Designing a minibinder against a Dyadobacter nucleotidyltransferase

A tyrosine at the start of a helix is the landmark of this site on a Dyadobacter nucleotidyltransferase, with a loop of mixed charges close by. The binder is a helical miniprotein of 90 residues. All structures and binding outcomes here come from computer prediction, and none has been measured.

Target sequence: MSHTASFKDVLATLIKHEVEYLVVGGVAVGYYGYIRMSVASNGQFVDEPDLDIWFNPTYSNYYLLLDALEAIQIDVARLKAEQAPDPRHSFLRYKLGDCTLDLLPQIKAPIRFRDAFERRRAFIRDSIEIFIISIEDLIADKEASGRPKDLVDIAHLKKMYFPLK

Starting binder: MKAEIRKMLDEGKAEELVKIMLERLKKAGPEDLDKLLKFQKAVHDVVRDAPKEERAEFDEHQEAFADEIIEGLKARIEARKIKDAVEAAQ

This is the structural model for those sequences.
């Protein structure tokens, strides 16, 4: 039997454990109505979904995050035993059943987590409240990254939301 | 140890608790590392289990000194490794 954590299991455990977090990156773009379709086939490209989570990099929230990950069977024993953890520089990556989970202590834009969290957007999907980076902060982060696909995302988001004040 | 930490947070003394963490860090030599690490862990365990508002208050005060705490702790861990290596070679 194969039992692996899913995208939904991650979001559920983060909320259950009261982890302060923001969904960022491509999944956040998707929530604002711009979703890239992935197609798997012979000779066609495949885009595996990345779940990019920006967590509040405080000690208390970091330990809540580790508890949340442990609850969905991610092995965090070594992280819990670390003598001098530095949550502000703890980038974590886990391959899950249906996505790659990226846990980021910071984003590319020079924005403090606490300020971004106060601007967060909440979405409800399947009775789960999901916290997403604001449209303004998402655009700022993609501008700081500057990759070609980020510029495409910026253009679409600005076109959809640019008159908003 | 945890009961005293819990009491300080209940009394709204998060800033004083952070200052105690810094004072103990500054006073610690390599021989004190185990006690220092045990104290740090106890503080974080109590804060993690605290009500949301108390966690946020503690985090705010600790954030102001986060670099000093982390670099100081790393330095003491390194000093302990050096001391142990020298003693093992004798």
């Amino acid at each position: 039997m194969s039992h692996t954590a899913s995208f939904k299991d991650v979001l559920a455990t983060l909320i259950k454990h009261e982890v302060e977090y923001l969904v960022v990156g491509g999944v956040a773009v998707g929530y604002y109505g711009y979703i890239r379709m992935s197609v798997a086939s012979n000779g066609q490209f495949v885009d595996e979904p990345d779940l990019d989570i920006w967590f509040n990099p405080t000690y208390s929230n970091y330990y809540l995050l580790l508890d949340a990950l442990e609850a969905i069977q991610i092995d965090v024993a070594r992280l819990k035993a670390e003598q001098a953890p530095d949550p502000r520089h703890s980038f974590l990556r886990y391959k899950l059943g249906d996505c790659t989970l990226d846990l980021l202590p910071q984003i590319k834009a020079p924005i403090r987590f606490r300020d971004a969290f106060e601007r967060r957007r909440a979405f409800i999907r399947d009775s789960i409240e999901i916290f997403i980076i604001s449209i303004e902060d998402l655009i700022a982060d993609k501008e700081a990254s500057g990759r070609p696909k980020d510029l495409v995302d910026i253009a679409h988001l600005k076109k959809m939301y640019f008159p908003l004040k | 140890m945890k009961a005293e930490i819990r009491k300080m947070l209940d009394e709204g003394k998060a800033e004083e608790l952070v200052k105690i963490m810094l004072e103990r860090l500054k006073k610690a030599g390599p021989e004190d590392l185990d006690k220092l690490l045990k104290f740090q862990k106890a503080v974080h365990d109590v804060v993690r289990d605290a009500p949301k508002e108390e966690r946020a208050e503690f985090d705010e005060h600790q954030e102001a000194f986060a670099d000093e705490i982390i670099e100081g702790l790393k330095a003491r861990i390194e000093a302990r490794k050096i001391k142990d290596a020298v003693e093992a070679a004798q």

That tyrosine, target Y59, touches binder H44 from helix 3 and binder Q62 and I70 from helix 4. The target's helix continues through S60, Y63, L64 and D67, and the nearby loop includes E82, Q83, A84, D86 and R88. Each trial edits the binder and is compared with the parent, meaning the best design so far.

Trial 1. Q: What does I70->L do in helix 4? A: It is predicted to boost binding. Binder I70 rests against target Y59 and D86, whereas leucine keeps D86 and trades Y59 for A84. The side chains are equally large and both nonpolar, so moving the branch farther from the backbone probably improves the fit to the loop. L70 is carried forward.

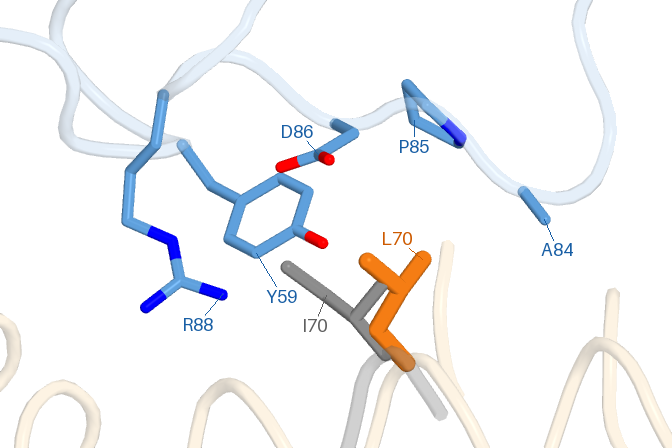
I70->L beside target Y59, A84, P85, D86 and R88, with the old side chain gray, the new one orange and target residues blue. These views use one predicted model apiece and draw its polar contacts as dashes; the text follows the consensus of the predictions, so the two can differ.

Trial 2. Q: How does R48->Y fare in helix 3? A: The variant is predicted to bind far worse. Binder R48 lies along target Y63 and L64 and forms a salt bridge with target D67. With tyrosine, no reliable arrangement of the complex emerges. A neutral ring presumably cannot replace a flexible chain tipped with positive charge. The parent keeps R48.

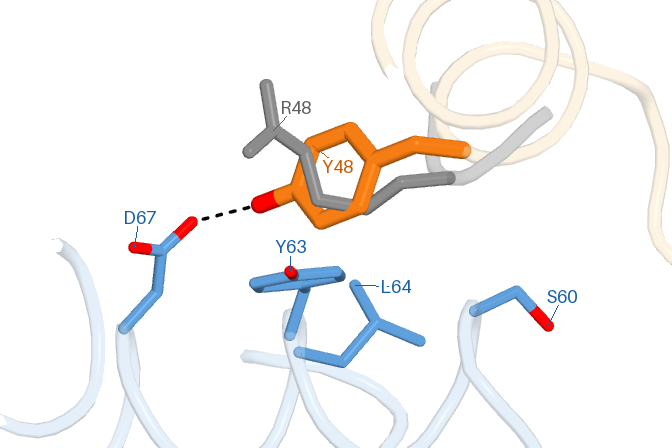
R48->Y with target S60, Y63, L64 and D67.

Trial 3. Q: What follows from L73->M in helix 4? A: Predicted binding is essentially unchanged. Binder L73 sits against target A84, while methionine only grazes Q83 and A84. Since the looser contact has little effect, this position seems to contribute modestly. L73 stays.

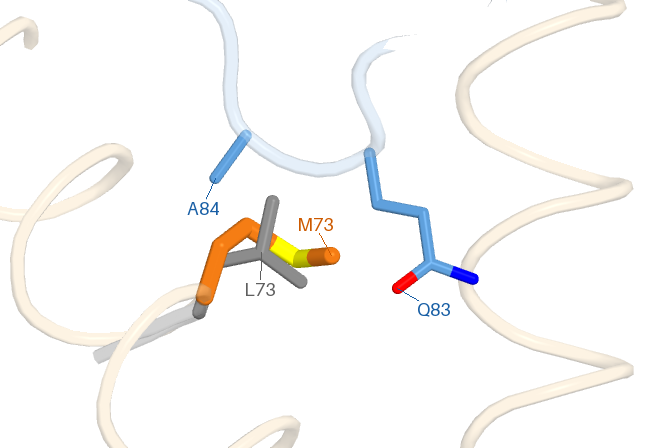
L73->M near target Q83 and A84.

Trial 4. Q: What happens with R55->E in helix 4? A: The calculation strongly disfavors it. Binder R55 forms a salt bridge with target E18, and the glutamate variant cannot be placed on the target with confidence. Reversing the charge would remove that attraction and could set one acid against another. The edit is dropped.

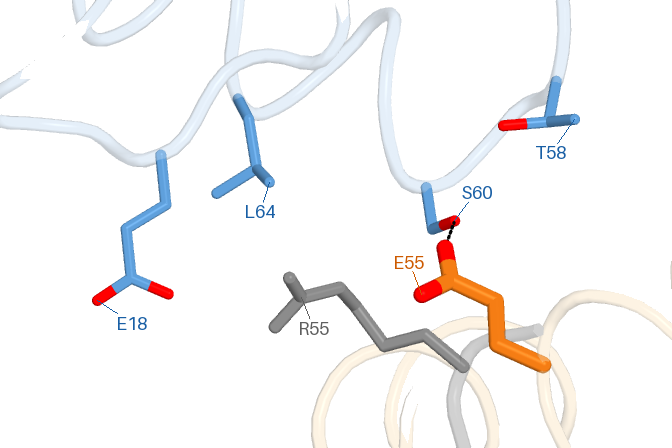
R55->E with target E18, T58, S60 and L64.

Trial 5. Q: And R55->Y at the same position? A: This is predicted to diminish binding sharply. The parent's salt bridge to target E18 again gives way to an uncertain placement. Tyrosine is neutral, so repulsion cannot account for both results at position 55, and loss of arginine's charge and reach is the likelier common cause. R55 remains.

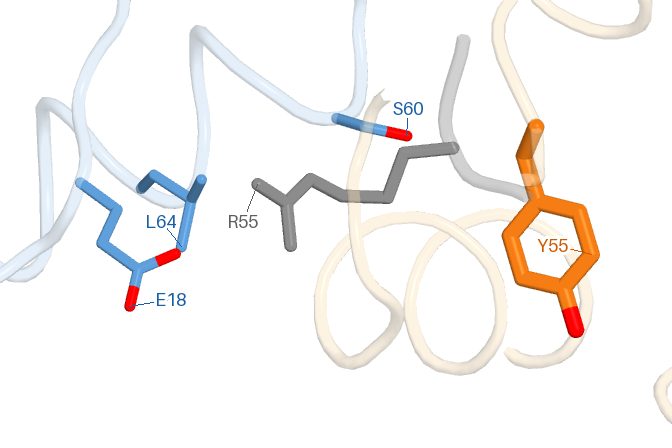
R55->Y with target E18, S60 and L64.

Trial 6. Q: Does Q62->R in helix 4 change anything? A: The calculation rates it about level with the parent. Binder Q62 leans on target Y59, and arginine does the same. A positive group can pair well with an aromatic ring, but here it brings no evident advantage. The parent retains Q62.

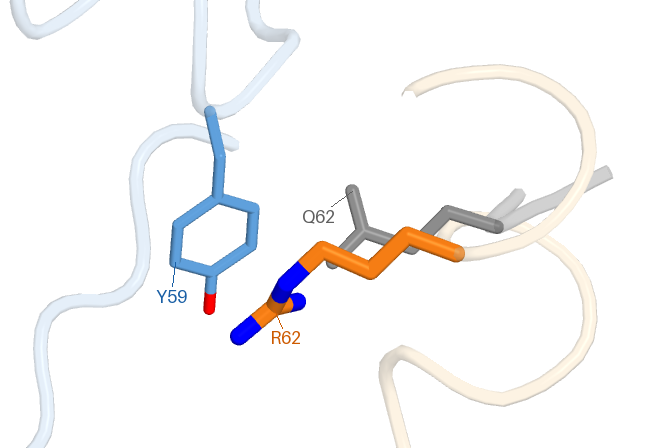
Q62->R beside target Y59.

Trial 7. Q: What is the effect of L70->F? A: The design is predicted to bind worse. Binder L70 meets target A84 and D86, but phenylalanine meets only D86, and binder I77 also loses its contact with target Q83. The larger, rigid ring may hold this end of helix 4 away from the loop. L70 is kept.

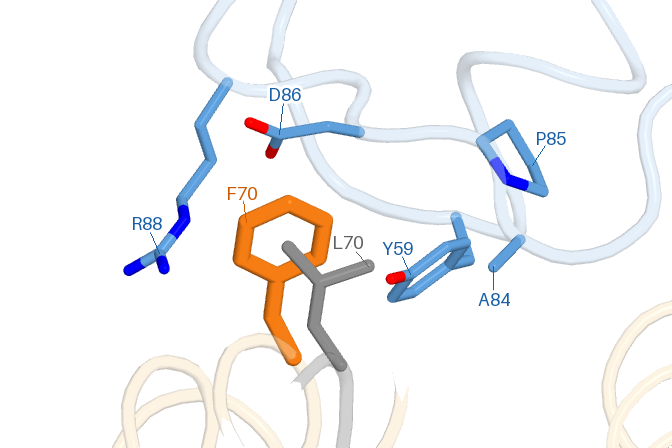
L70->F among target Y59, A84, P85, D86 and R88.

Trial 8. Q: How does I77->R turn out, farther along helix 4? A: It is heavily disfavored by the calculation. In the parent, binder I77 nestles against target Q83, but the arginine variant has no dependable binding arrangement. A compact nonpolar group may suit this spot better than a long charged one, although there are no new contacts from which to judge. I77 stays.

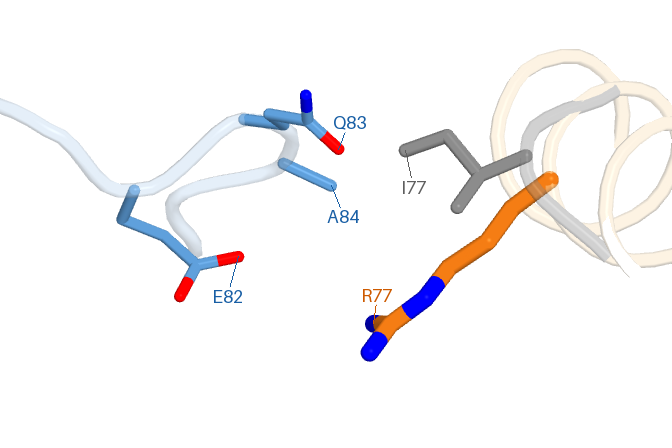
I77->R, laid onto the parent's pose, with target E82, Q83 and A84.

Trial 9. Q: What does R48->E do? A: The variant is predicted to bind much worse. Binder R48 normally covers target Y63 and L64 and pairs with target D67, while with glutamate the placement of the binder is unresolved. As with tyrosine, the positive charge is gone, and an acid would probably also repel target D67. The edit is discarded.

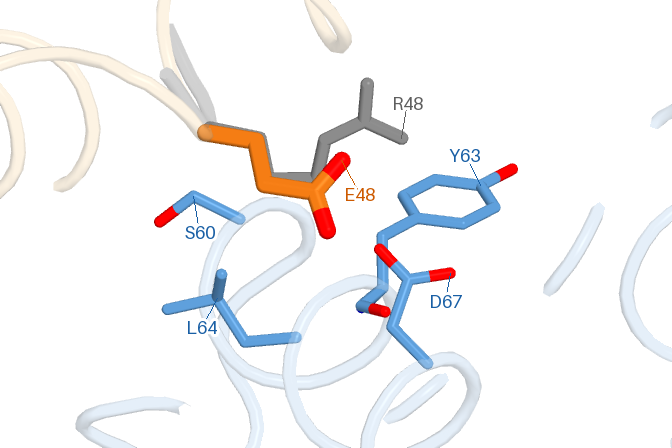
R48->E with target S60, Y63, L64 and D67.

Trial 10. Q: What comes of L70->D? A: It is predicted to diminish binding. In place of leucine's packing on target A84 and D86, aspartate forms a salt bridge with target R88 but sits near the equally negative D86. Binder L37 gains contact with target A84, and binder A66 touches target R88 and makes a backbone hydrogen bond to it. Meanwhile, binder R48 loses its salt bridge to target D67, and binder L73 and I77 let go of the loop. The new polar contacts apparently fail to repay these losses, and L70 remains.

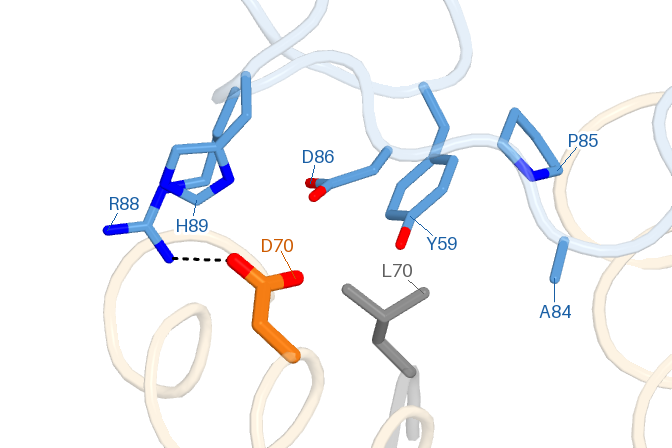
L70->D among target Y59, A84, P85, D86, R88 and H89.

Trial 11. Q: How does Q62->H compare with the parent? A: It is predicted to bind far better. Histidine lies against target Y59 just as glutamine does. Elsewhere, binder E63 gains contact with target T58, and binder L73 slips off target A84. These small shifts do not explain so large an effect, though a flat ring may fit the tyrosine better than flexible glutamine or arginine. H62 joins L70 in the parent.

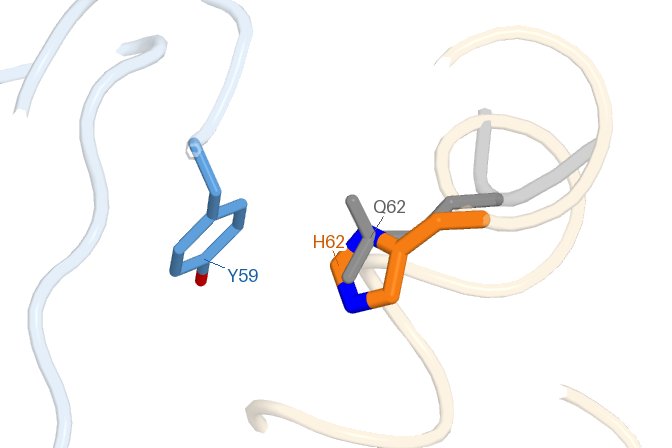
Q62->H beside target Y59.

Trial 12. Q: What about K41->H in helix 3? A: The calculation disfavors it. Binder K41 has no consistent partner on the target, and histidine merely brushes target Y63, E82 and Q83. Binder I77 also loses its hold on target Q83, so the ring may disturb the loop without settling against it. The parent is unchanged.

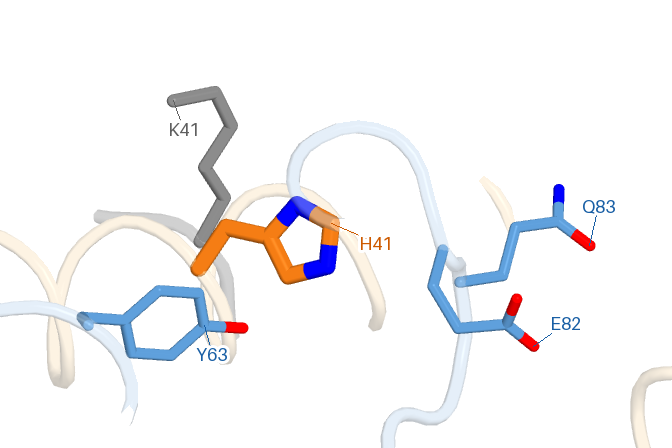
K41->H near target Y63, E82 and Q83.

Trial 13. Q: What happens when E63->T and I77->Y are made together in helix 4? A: The pair is predicted to diminish binding greatly. In the parent, binder E63 touches target T58 and binder I77 touches target Q83, but the variant yields no trustworthy complex. Threonine is shorter and uncharged, and tyrosine is bulkier than isoleucine. Either edit or both could be responsible, and neither is kept.

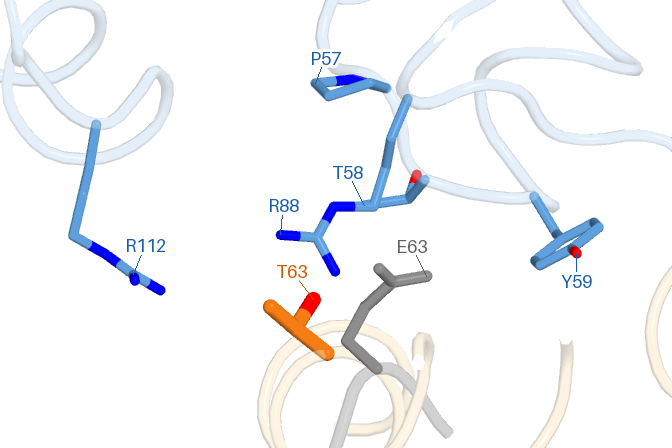
E63->T with target P57, T58, Y59, R88 and R112.

Trial 14. Q: How does R48->Y fare in the parent that carries H62? A: It is again predicted to bind far worse. This time the contacts can be read: tyrosine preserves arginine's packing on target Y63 and L64, but offers target D67 a hydrogen bond in place of the salt bridge. Binder H44, R55 and E63 lose their contacts with target Y63, L64 and T58, respectively. Both arginine's charge and its shape seem to help seat the neighboring residues. R48 stays.

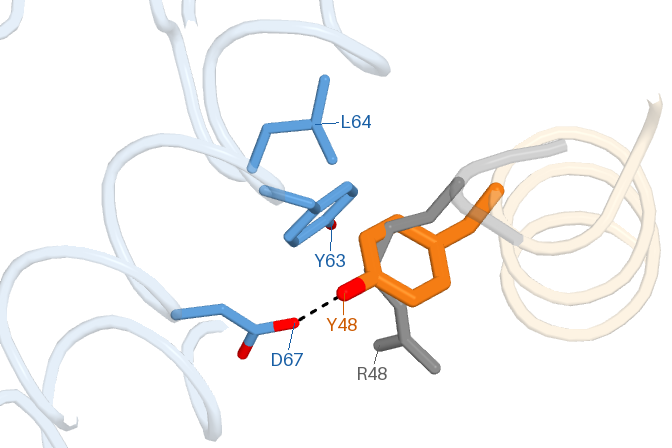
R48->Y against target Y63, L64 and D67.

Trial 15. Q: What do L37->V and K41->H do together in helix 3? A: The combination is favored by the calculation. Binder V37 keeps leucine's contact with target Q83. Where binder K41 has no lasting contact, H41 rests on target A81 and hydrogen-bonds to the backbone of target E82. Binder R48 adds packing on target D67, although it now lies near the positive target K80, and binder D49 lies near the negative target D67. Since K41->H alone is disfavored in the same parent, the smaller valine may let the histidine settle. Valine is never tested alone, so its independent effect is unknown. Both edits are carried forward.

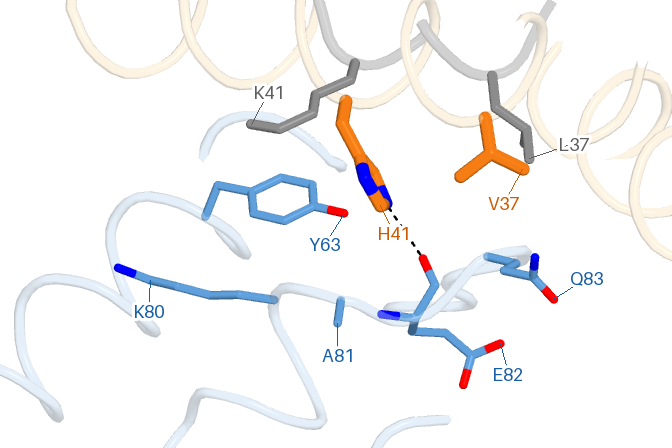
K41->H and L37->V with target Y63, K80, A81, E82 and Q83.

The best design overall combines L37->V, K41->H, Q62->H and I70->L. It is predicted to bind far better than the starting binder, and its interface is modelled with confidence.

Final binder: MKAEIRKMLDEGKAEELVKIMLERLKKAGPEDLDKLVKFQHAVHDVVRDAPKEERAEFDEHHEAFADEILEGLKARIEARKIKDAVEAAQ

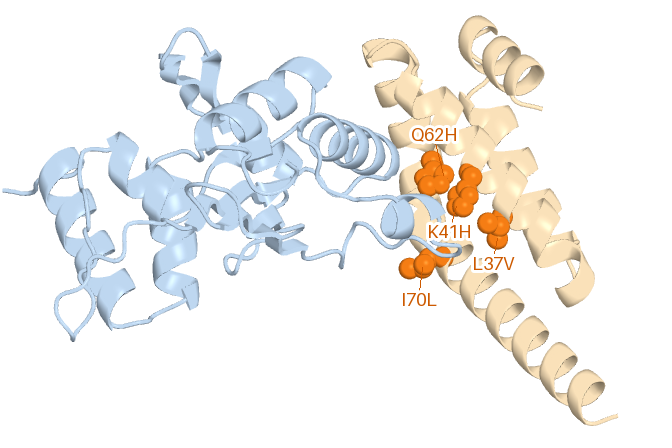
The final complex, with the target pale blue, the binder pale orange and side chains that differ from the start shown as orange spheres.

For this target, the predictions favor arginine at binder positions 48 and 55, pairing with target D67 and E18 while lying across L64. Against target Y59 they favor histidine at 62. Along the loop they favor medium-sized nonpolar side chains, with leucine at 70 and isoleucine at 77, while 73 accepts leucine or methionine. Histidine at 41 is favored only in company with valine at 37.

Other modelled contacts are not tested individually: binder H44 rests on target Y59 and Y63, binder D59 hydrogen-bonds to target T58 and S60, and binder E63 and D67 form salt bridges with target R88. The predictions argue against tyrosine or glutamate at 48 or 55, phenylalanine or aspartate at 70, arginine at 77, and the combination of threonine at 63 with tyrosine at 77.